Side-chain swaps in an antibody Fv against an AsnC/Lrp protein

The target is a transcription regulator AsnC/Lrp ligand binding domain-containing protein from Thermofilaceae.

Target sequence: MSEKITVYILVNTQVGKEDEVLKAIRSMEFVEEAYVVYGEFDIIAKLKLPALELLEQAVSNIRKMGGVTKTSTLITSSR

Starting heavy chain (HC) and light chain (LC), each numbered sequentially: VH: QVQLQQPGAELVKPGASVKLSCKASGYTFTDYYMNWVKQRPGQGLEWIGNINPNNGDTNYNEKFKRKATLTVDTSSSTAYMQLSSLTSDDSAVYYCVRPLRRNENSDYWGQGTLVTVSA VL: DIVMTQAAPSVSVTPGESVSISCRSSKSLPPGRRGNYVYWFLQRPGQSPQLLIYRLSNRASGVPDRFSGSGSGTAFTLRISRVEAEDVGVYYCLQFHGGRMTFGAGTKLELK

Predicted complex (target, then binder):
């Protein structure tokens, strides 16, 4: 009935922390999938949120992880 | 242009403390951990520890945990290392190092600060 | 804790010839998606260390293709072909593990 909101969170980490951070992100509520990637960012995480109000807490939780240096959030405009 | 600026030398007395600086420019200071490395004259490189400028979290080599204290001042993009209770074993060159990330093909080292502990 | 061992404290080479410098880790280092976090540095006399190879086999900016890195498991090698006078110095291997840096003791390259 209600559709979830798709959000992508791009994450940069300290060198050598990528797998540890990936494991922590994959354990988070609402994370559908996450991967270590090549490019400007180290990790991409896809989240399916039941409400947009939950986004700020999700981003905050990622930013608090040891080894995380930067996040960037992409909110999809269509489902 | 990424630069890490360190003072060239410090002359200090045994038992004193010294606070070494590393001023970063040419990049977003909070995007990278800052590492510190010791090199005694004629010897190899030892990792002391690092600090995340984004949140202040530190990791130390156990050997240096009671010797070194790492801090940052994000408003001036400057990393600091304080060395306490100095002895002759602390006489060395100390480098700050910003490691590479995200398919970067260059790292950056400061020129090093020579600390001489002499009565 | 990981120990990086460079068993040879020095190597000698005739200019224009090739040389290999070895490094071993005390623990098998599983590769991440970005490769093994093994690095090679050159420190010329009186200078800061200069990055040569990052993540096992990638050449740093401005490093000539006569430098190459390889290895797997616990054994890693820096190969230098057509050695020149400017290559003289101490070569260090480095491992990043859990955000920590661990250096080998260094191998001095000398010309015959």
């Amino acid at each position: 009935m209600s559709e979830k909101i798709t959000v992508y969170i791009l994450v940069n980490t300290q060198v050598g922390k990528e797998d540890e951070v990936l494991k922590a992100i994959r354990s988070m509520e609402f994370v559908e999938e996450a991967y270590v990637v090549y490019g400007e960012f180290d990790i991409i995480a896809k989240l399916k949120l039941p409400a947009l109000e939950l986004l700020e807490q999700a981003v905050s939780n990622i930013r608090k992880m040891g080894g995380v240096t930067k996040t960037s959030t992409l909110i999809t405009s269509s489902r | 242009q990424v630069q890490l600026q360190q003072p060239g030398a410090e002359l200090v007395k045994p038992g004193a403390s010294v606070k070494l600086s590393c001023k970063a420019s040419g990049y977003t200071f909070t995007d990278y951990y800052m590492n510190w490395v010791k090199q005694r004259p004629g010897q190899g490189l030892e990792w002391i520890g690092n600090i995340n400028p984004n949140n202040g979290d530190t990791n130390y080599n156990e050997k240096f945990k009671r010797k070194a204290t790492l801090t940052v001042d994000t408003s001036s993009s400057t990393a600091y290392m304080q060395l306490s209770s100095l002895t002759s074993d602390d006489s060395a060159v100390y480098y700050c190092v910003r490691p590479l990330r995200r398919n970067e093909n260059s790292d950056y080292w400061g020129q090093g600060t020579l600390v001489t502990v002499s009565a | 804790d990981i120990v990086m061992t460079q068993a040879a404290p020095s190597v000698s080479v005739t200019p224009g010839e090739s040389v290999s410098i070895s490094c071993r880790s005390s623990k098998s280092l599983p590769p991440g998606r970005r490769g093994n976090y093994v690095y090679w540095f050159l420190q010329r006399p009186g200078q800061s260390p200069q990055l040569l190879i990052y993540r096992l086999s990638n050449r740093a900016s401005g490093v000539p293709d006569r430098f190459s890195g390889s290895g797997s498991g616990t054994a890693f090698t820096l190969r230098i072909s057509r050695v020149e006078a400017e290559d003289v110095g101490v070569y260090y291997c480095l491992q990043f593990h859990g955000g920590r840096m661990t250096f080998g003791a260094g191998t001095k390259l000398e010309l015959k």

All structures and binding effects here are computed judgments of a predicted interface, not measurements.

Q: The first mutant swaps Y to Q at HC position 33 (CDR-H1) and R to N at HC position 101 (CDR-H3). The starting baseline has no reliable pose, so their contacts are unknown. Is it expected to keep, gain or lose binding?

A: Likely to lose binding. The pose remains uncertain, and neither swap can be blamed alone.

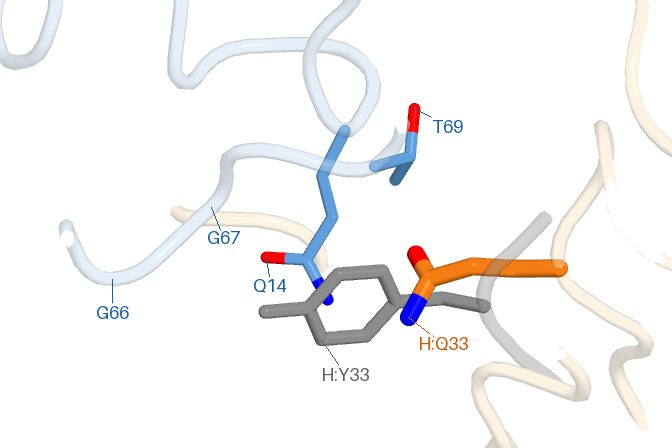
Y to Q at HC position 33, with the old side chain gray, the new one orange, and target Q14, G67 and T69 blue. Here and below, any dashes link polar atoms that lie close in one sampled model; the text goes by what most predictions agree on, which may be fewer bonds.

Q: What would you expect from swapping only Y to F at HC position 33, its contacts still unknown?

A: Probably weaker binding. F lacks only the hydroxyl, which may therefore matter, but there is no dependable pose to check.

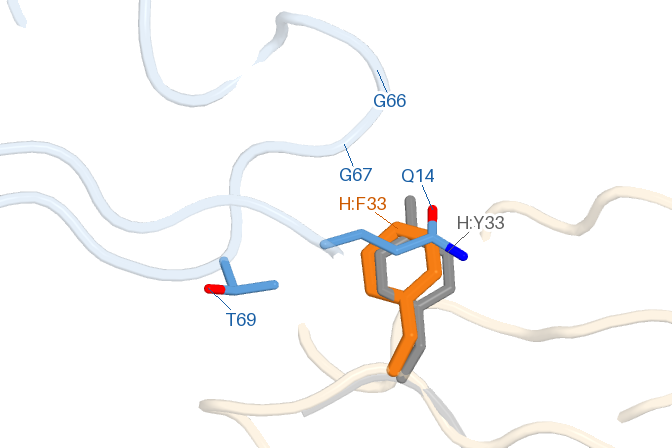
Y to F at HC position 33, with target Q14, G67 and T69.

Q: Does Y to A at LC position 37 (CDR-L1), another residue without known partners, improve or worsen binding?

A: It is predicted to worsen it. The placement stays unresolved, so a cost from losing the aromatic surface is only a guess.

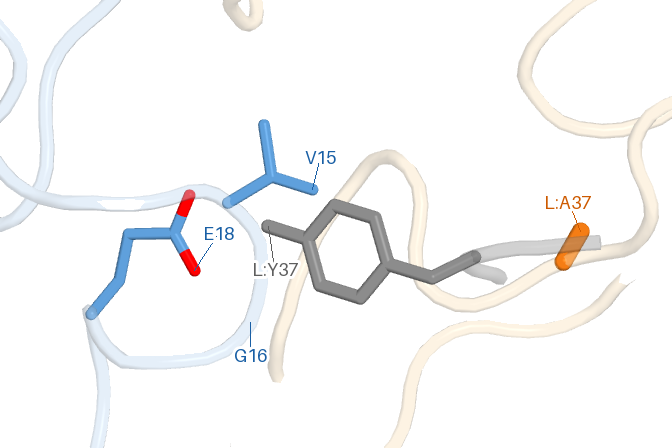
Y to A at LC position 37, with target V15, G16 and E18.

Q: Should N to W at HC position 55 (CDR-H2), whose contacts are also undefined, keep, gain or lose binding?

A: Likely to gain binding, and this mutant becomes the baseline. A credible pose appears, with HC W55 against target R63. The broad indole ring may give that arginine a surface to rest on.

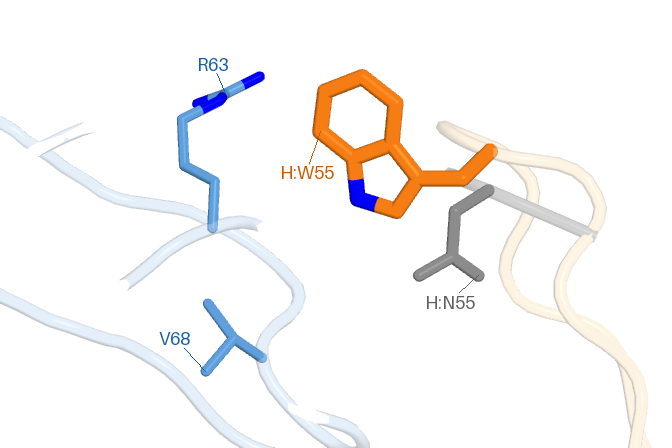
N to W at HC position 55, with target R63 and V68.

Q: HC L100 (CDR-H3) grazes target V15. What, if anything, would L to F at this position do?

A: Probably nothing, and the baseline stands. HC F100 also just grazes target V15, suggesting that the larger ring buries little more. Elsewhere, LC R34 gains a salt bridge to target E18.

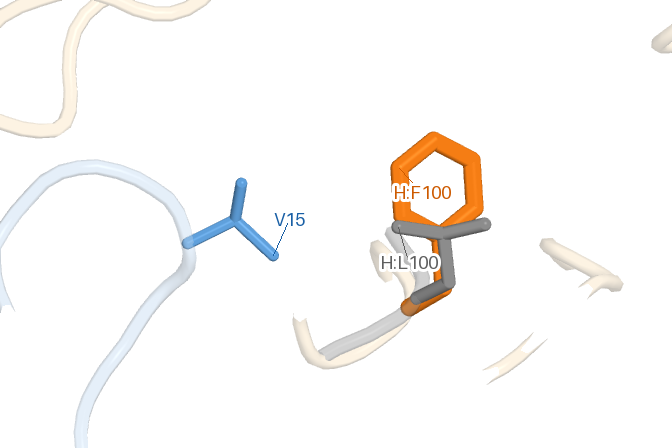
L to F at HC position 100, with target V15.

Q: HC Y33 now lies against target Q14, G67 and T69 and hydrogen-bonds to the G67 backbone. Does Y to L at position 33 improve or worsen binding?

A: It greatly worsens predicted binding, and the pose becomes unreliable. With Q, F and L all falling short, this site seems to need both ring and hydroxyl.

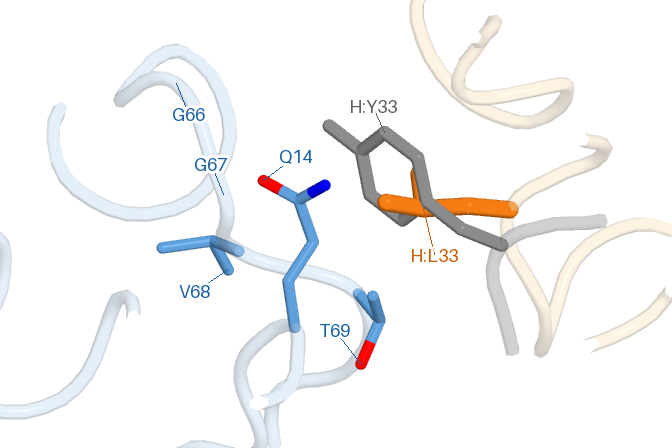
Y to L at HC position 33, with target Q14, G67 and T69.

Q: HC Y32 (CDR-H1) only brushes target T69. Is Y to L at position 32 expected to keep, gain or lose binding?

A: Likely to lose binding. No trustworthy pose remains, which so slight a contact does not explain.

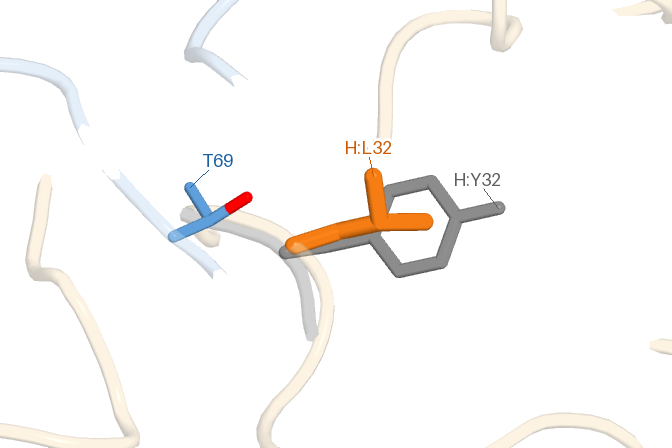
Y to L at HC position 32, with target T69.

Q: HC N50 (CDR-H2) makes glancing contact with target Q14. What would you expect from N to T at position 50?

A: Probably weaker binding, again with an uncertain pose. The branched threonine may fit poorly within the antibody, though the contacts cannot confirm this.

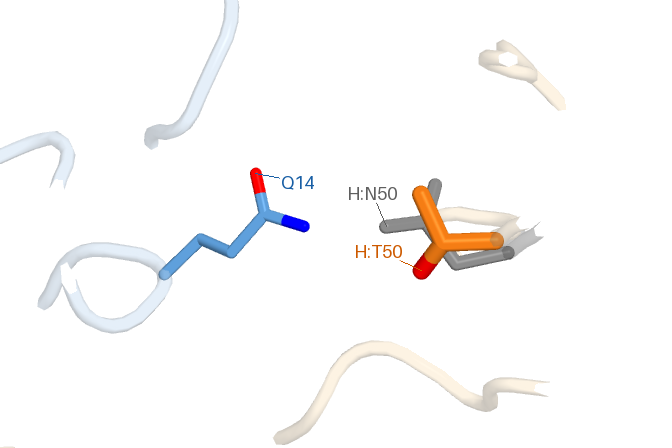
N to T at HC position 50, with target Q14.

Q: HC N103 (CDR-H3) rests against target Y38 and hydrogen-bonds to target D42 and the backbones of V37, G39 and F41. Does N to V at position 103 improve or worsen binding?

A: It improves predicted binding and is carried forward. HC V103 keeps only the Y38 contact. Polar groups must shed water to bond, so the lost hydrogen bonds may have brought little net benefit.

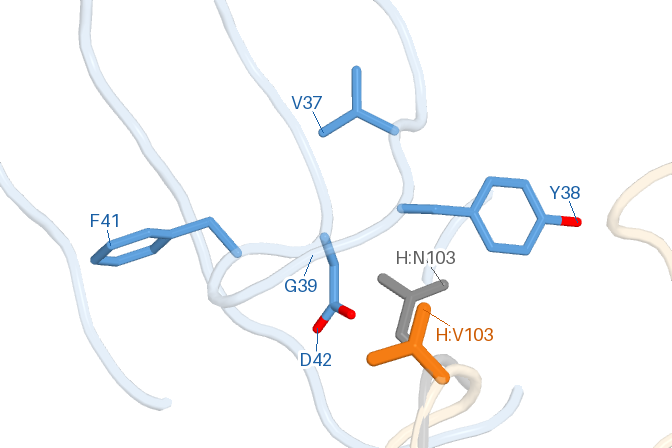
N to V at HC position 103, with target V37, Y38, G39, F41 and D42.

Q: In CDR-H2, HC N54 hydrogen-bonds to the target T69 backbone, while HC D57 has no consistent partner. Should N to D at position 54 with D to E at position 57 keep, gain or lose binding?

A: Likely to gain binding, and both swaps join the baseline. HC D54 forms a salt bridge with target R63, HC E57 skims target G66 and G67, and HC D31 settles against target K70. Charge pairing is a plausible reason, but neither swap is tested alone.

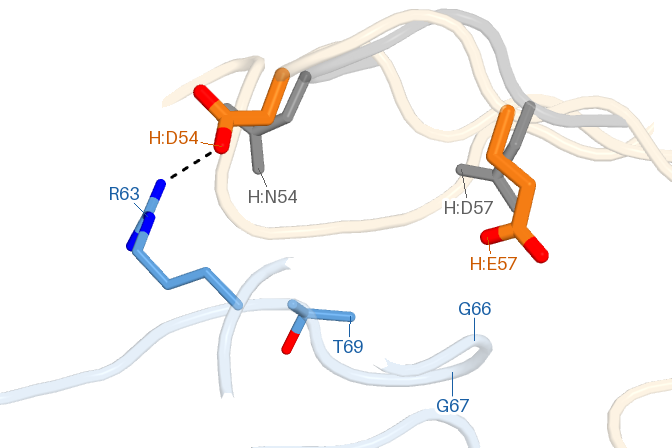
N to D at HC position 54 and D to E at HC position 57, with target R63, G66, G67 and T69.

Q: HC N52 (CDR-H2) hydrogen-bonds to the target V68 backbone, and LC F96 (CDR-L3) sits against target V15. What would N to Y at HC position 52 with F to Y at LC position 96 do?

A: Probably weaken binding greatly. The complex loses its defined pose. The bulky HC tyrosine might crowd the target backbone, or the LC hydroxyl might suit a nonpolar contact poorly; the effects cannot be separated.

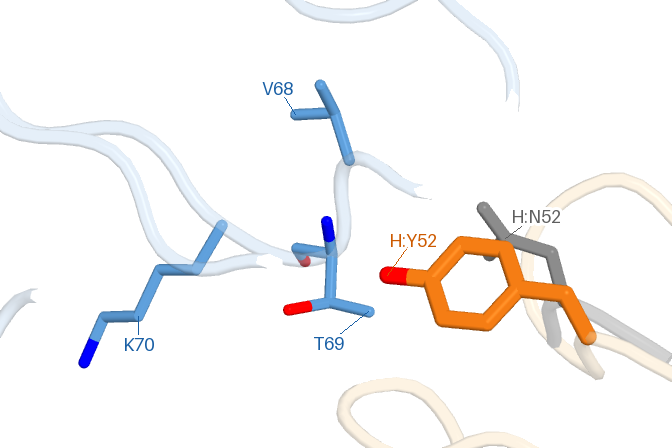
N to Y at HC position 52, with target V68, T69 and K70.

Q: HC V103 contacts target Y38, and LC F96 contacts target V15. Does V to S at HC position 103 with F to M at LC position 96 improve or worsen binding?

A: The pair improves predicted binding and becomes the baseline. HC S103 hydrogen-bonds to the target G39 backbone, while LC M96 stays against V15. LC G99 gains a backbone-to-backbone bond with target V15, and LC Y37 meets target E18. HC R101 trades bonds to target N12 and G39 for one to T69, and HC D31 loses a salt bridge to target K70. A small polar serine and a flexible methionine may seat the loops better, though neither earns the credit alone.

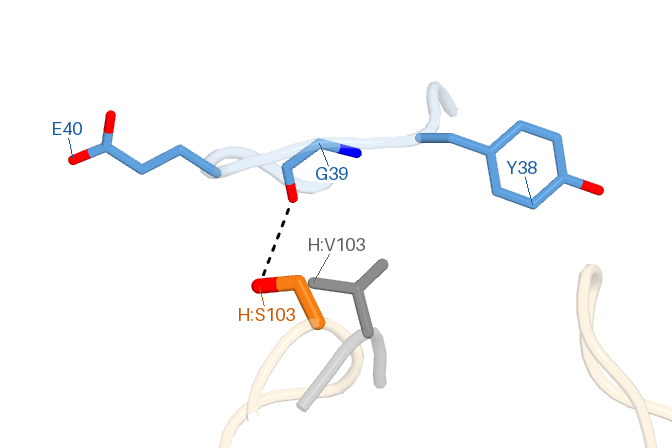
V to S at HC position 103, with target Y38, G39 and E40.

Q: HC R101 lies along target N12 and hydrogen-bonds to target T69. Is R to L at position 101 expected to keep, gain or lose binding?

A: Likely to lose a great deal. HC L101 touches T69, but its side chain cannot hydrogen-bond. HC R102 and S103 lose their bonds to the target V37 and G39 backbones, although LC R34 picks up target V37 and D42. The long, polar HC R101 may help position the whole loop.

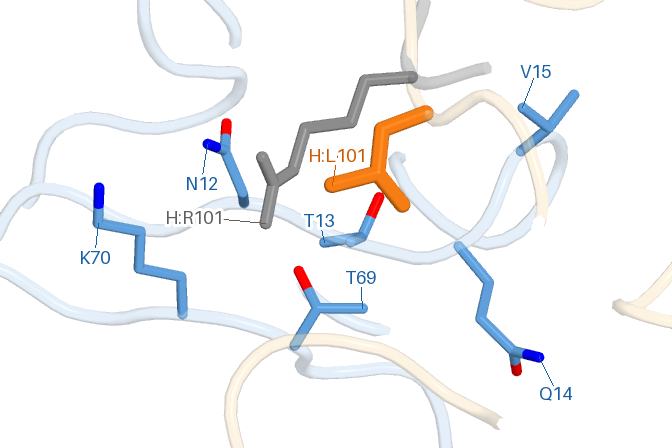
R to L at HC position 101, with target N12, Q14 and T69.

Q: HC S103 bonds to the target G39 backbone. What would you expect from S to T at position 103?

A: Probably weaker binding. HC T103 keeps that bond and presses against G39. HC R101 shifts its bonding from target T69 to N12 and the E40 backbone, and HC D31 regains its salt bridge. The extra methyl may nudge the loop, but the contacts give no clear cause.

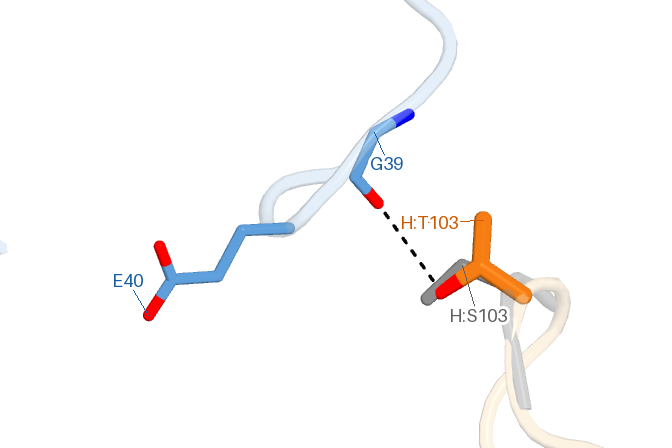
S to T at HC position 103, with target G39 and E40.

Q: HC Y32 still only brushes target T69. Does Y to K at position 32 improve or worsen binding?

A: It sharply worsens predicted binding. HC K32 finds no lasting partner. Despite new bonds from HC D31 and R101, the latter loses its bond to target T69, and LC G99 its bond to target V15. Since L also fares worse here, the ring may support the antibody's own loops.

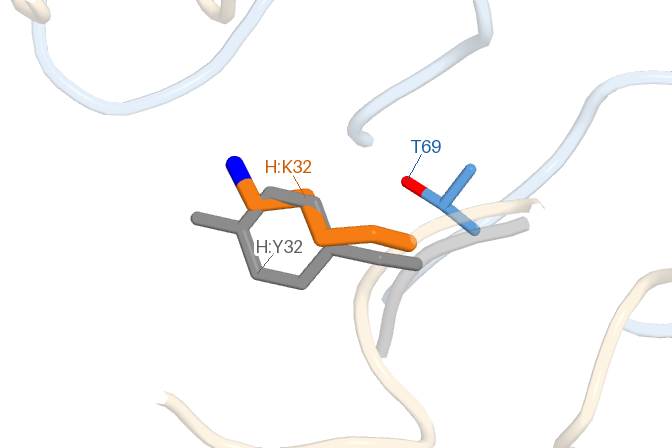
Y to K at HC position 32, with target T69.

Q: HC R101 engages target N12 and T69, while LC V38 (CDR-L1) has no regular target contact. Should R to L at HC position 101 with V to L at LC position 38 keep, gain or lose binding?

A: Likely to lose binding, by a wide margin. HC L101 rests on target Q14, LC L38 remains unengaged, and HC R102 and S103 again lose their bonds to the target backbone. The HC swap is very costly alone, so it probably suffices as an explanation.

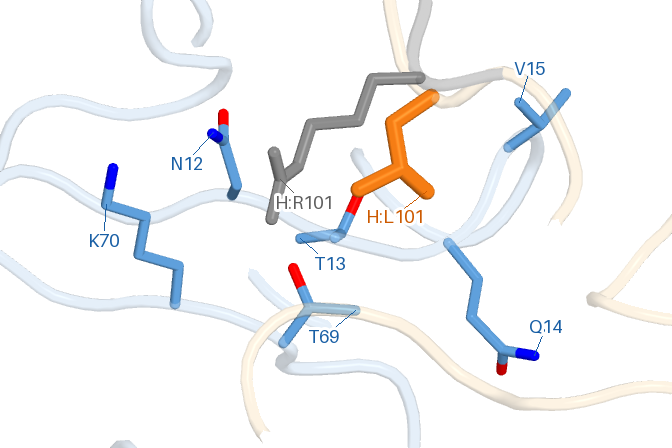
R to L at HC position 101, with target N12, Q14 and T69.

Q: LC G98 (CDR-L3) lightly contacts target V15, G16 and K17. What would G to P at position 98 do?

A: Probably weaken binding greatly. LC P98 keeps those light contacts and adds target E20. HC R101 exchanges its bond to target T69 for others, HC R102 loses its salt bridge to target D42, and LC Y37 stops leaning on target E18. Rigid proline may forbid a loop shape that glycine allows.

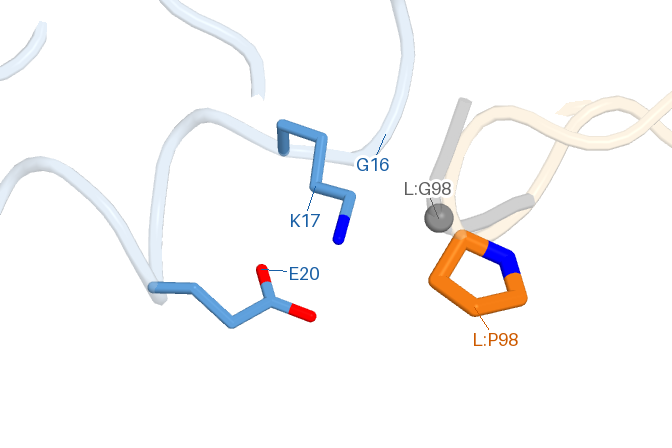
G to P at LC position 98, with target G16, K17 and E20.

The best design carries HC D54, W55, E57 and S103 with LC M96. It has a confidently modelled interface and is predicted to bind far better than the start.

Its sequence is: VH: QVQLQQPGAELVKPGASVKLSCKASGYTFTDYYMNWVKQRPGQGLEWIGNINPDWGETNYNEKFKRKATLTVDTSSSTAYMQLSSLTSDDSAVYYCVRPLRRSENSDYWGQGTLVTVSA VL: DIVMTQAAPSVSVTPGESVSISCRSSKSLPPGRRGNYVYWFLQRPGQSPQLLIYRLSNRASGVPDRFSGSGSGTAFTLRISRVEAEDVGVYYCLQMHGGRMTFGAGTKLELK

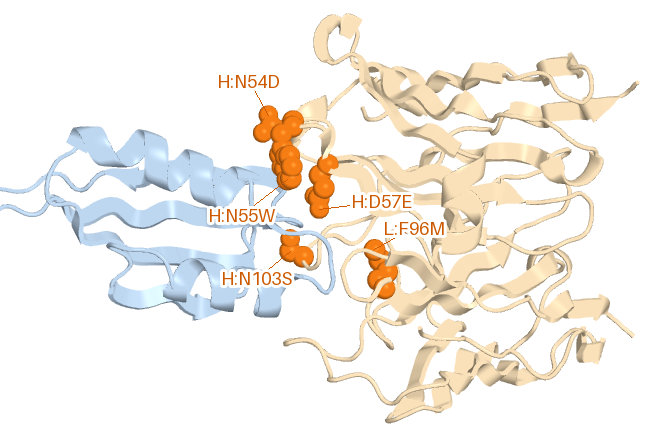
The whole final complex, with the target pale blue, the binder pale orange and the changed side chains as orange spheres.

Along target residues 63 to 70, the predictions favor a large aromatic at HC 55, where W finally lies against K64 and bonds to the R63 backbone, and tyrosine at HC 33. They also favor the acidic pair HC D54 and E57, with D54 facing target R63, and keeping the small, polar HC N52 at the target V68 backbone.

In CDR-H3, they favor arginine at HC 101 for target N12 and T69, and a small hydroxyl side chain at HC 103 for the target G39 backbone, adopted together with nonpolar LC M96 against target V15. Aromatic LC Y37 covers target V15, G16 and E18. HC R102 and LC R33 pair with target D42 and D19 respectively, though neither is tested by a swap.

The predictions argue against replacing the tyrosines at HC 32, HC 33 and LC 37, and against leucine at HC 101, threonine at HC 50 or 103, and proline at LC 98. Even a residue that hardly meets the target can be costly to change.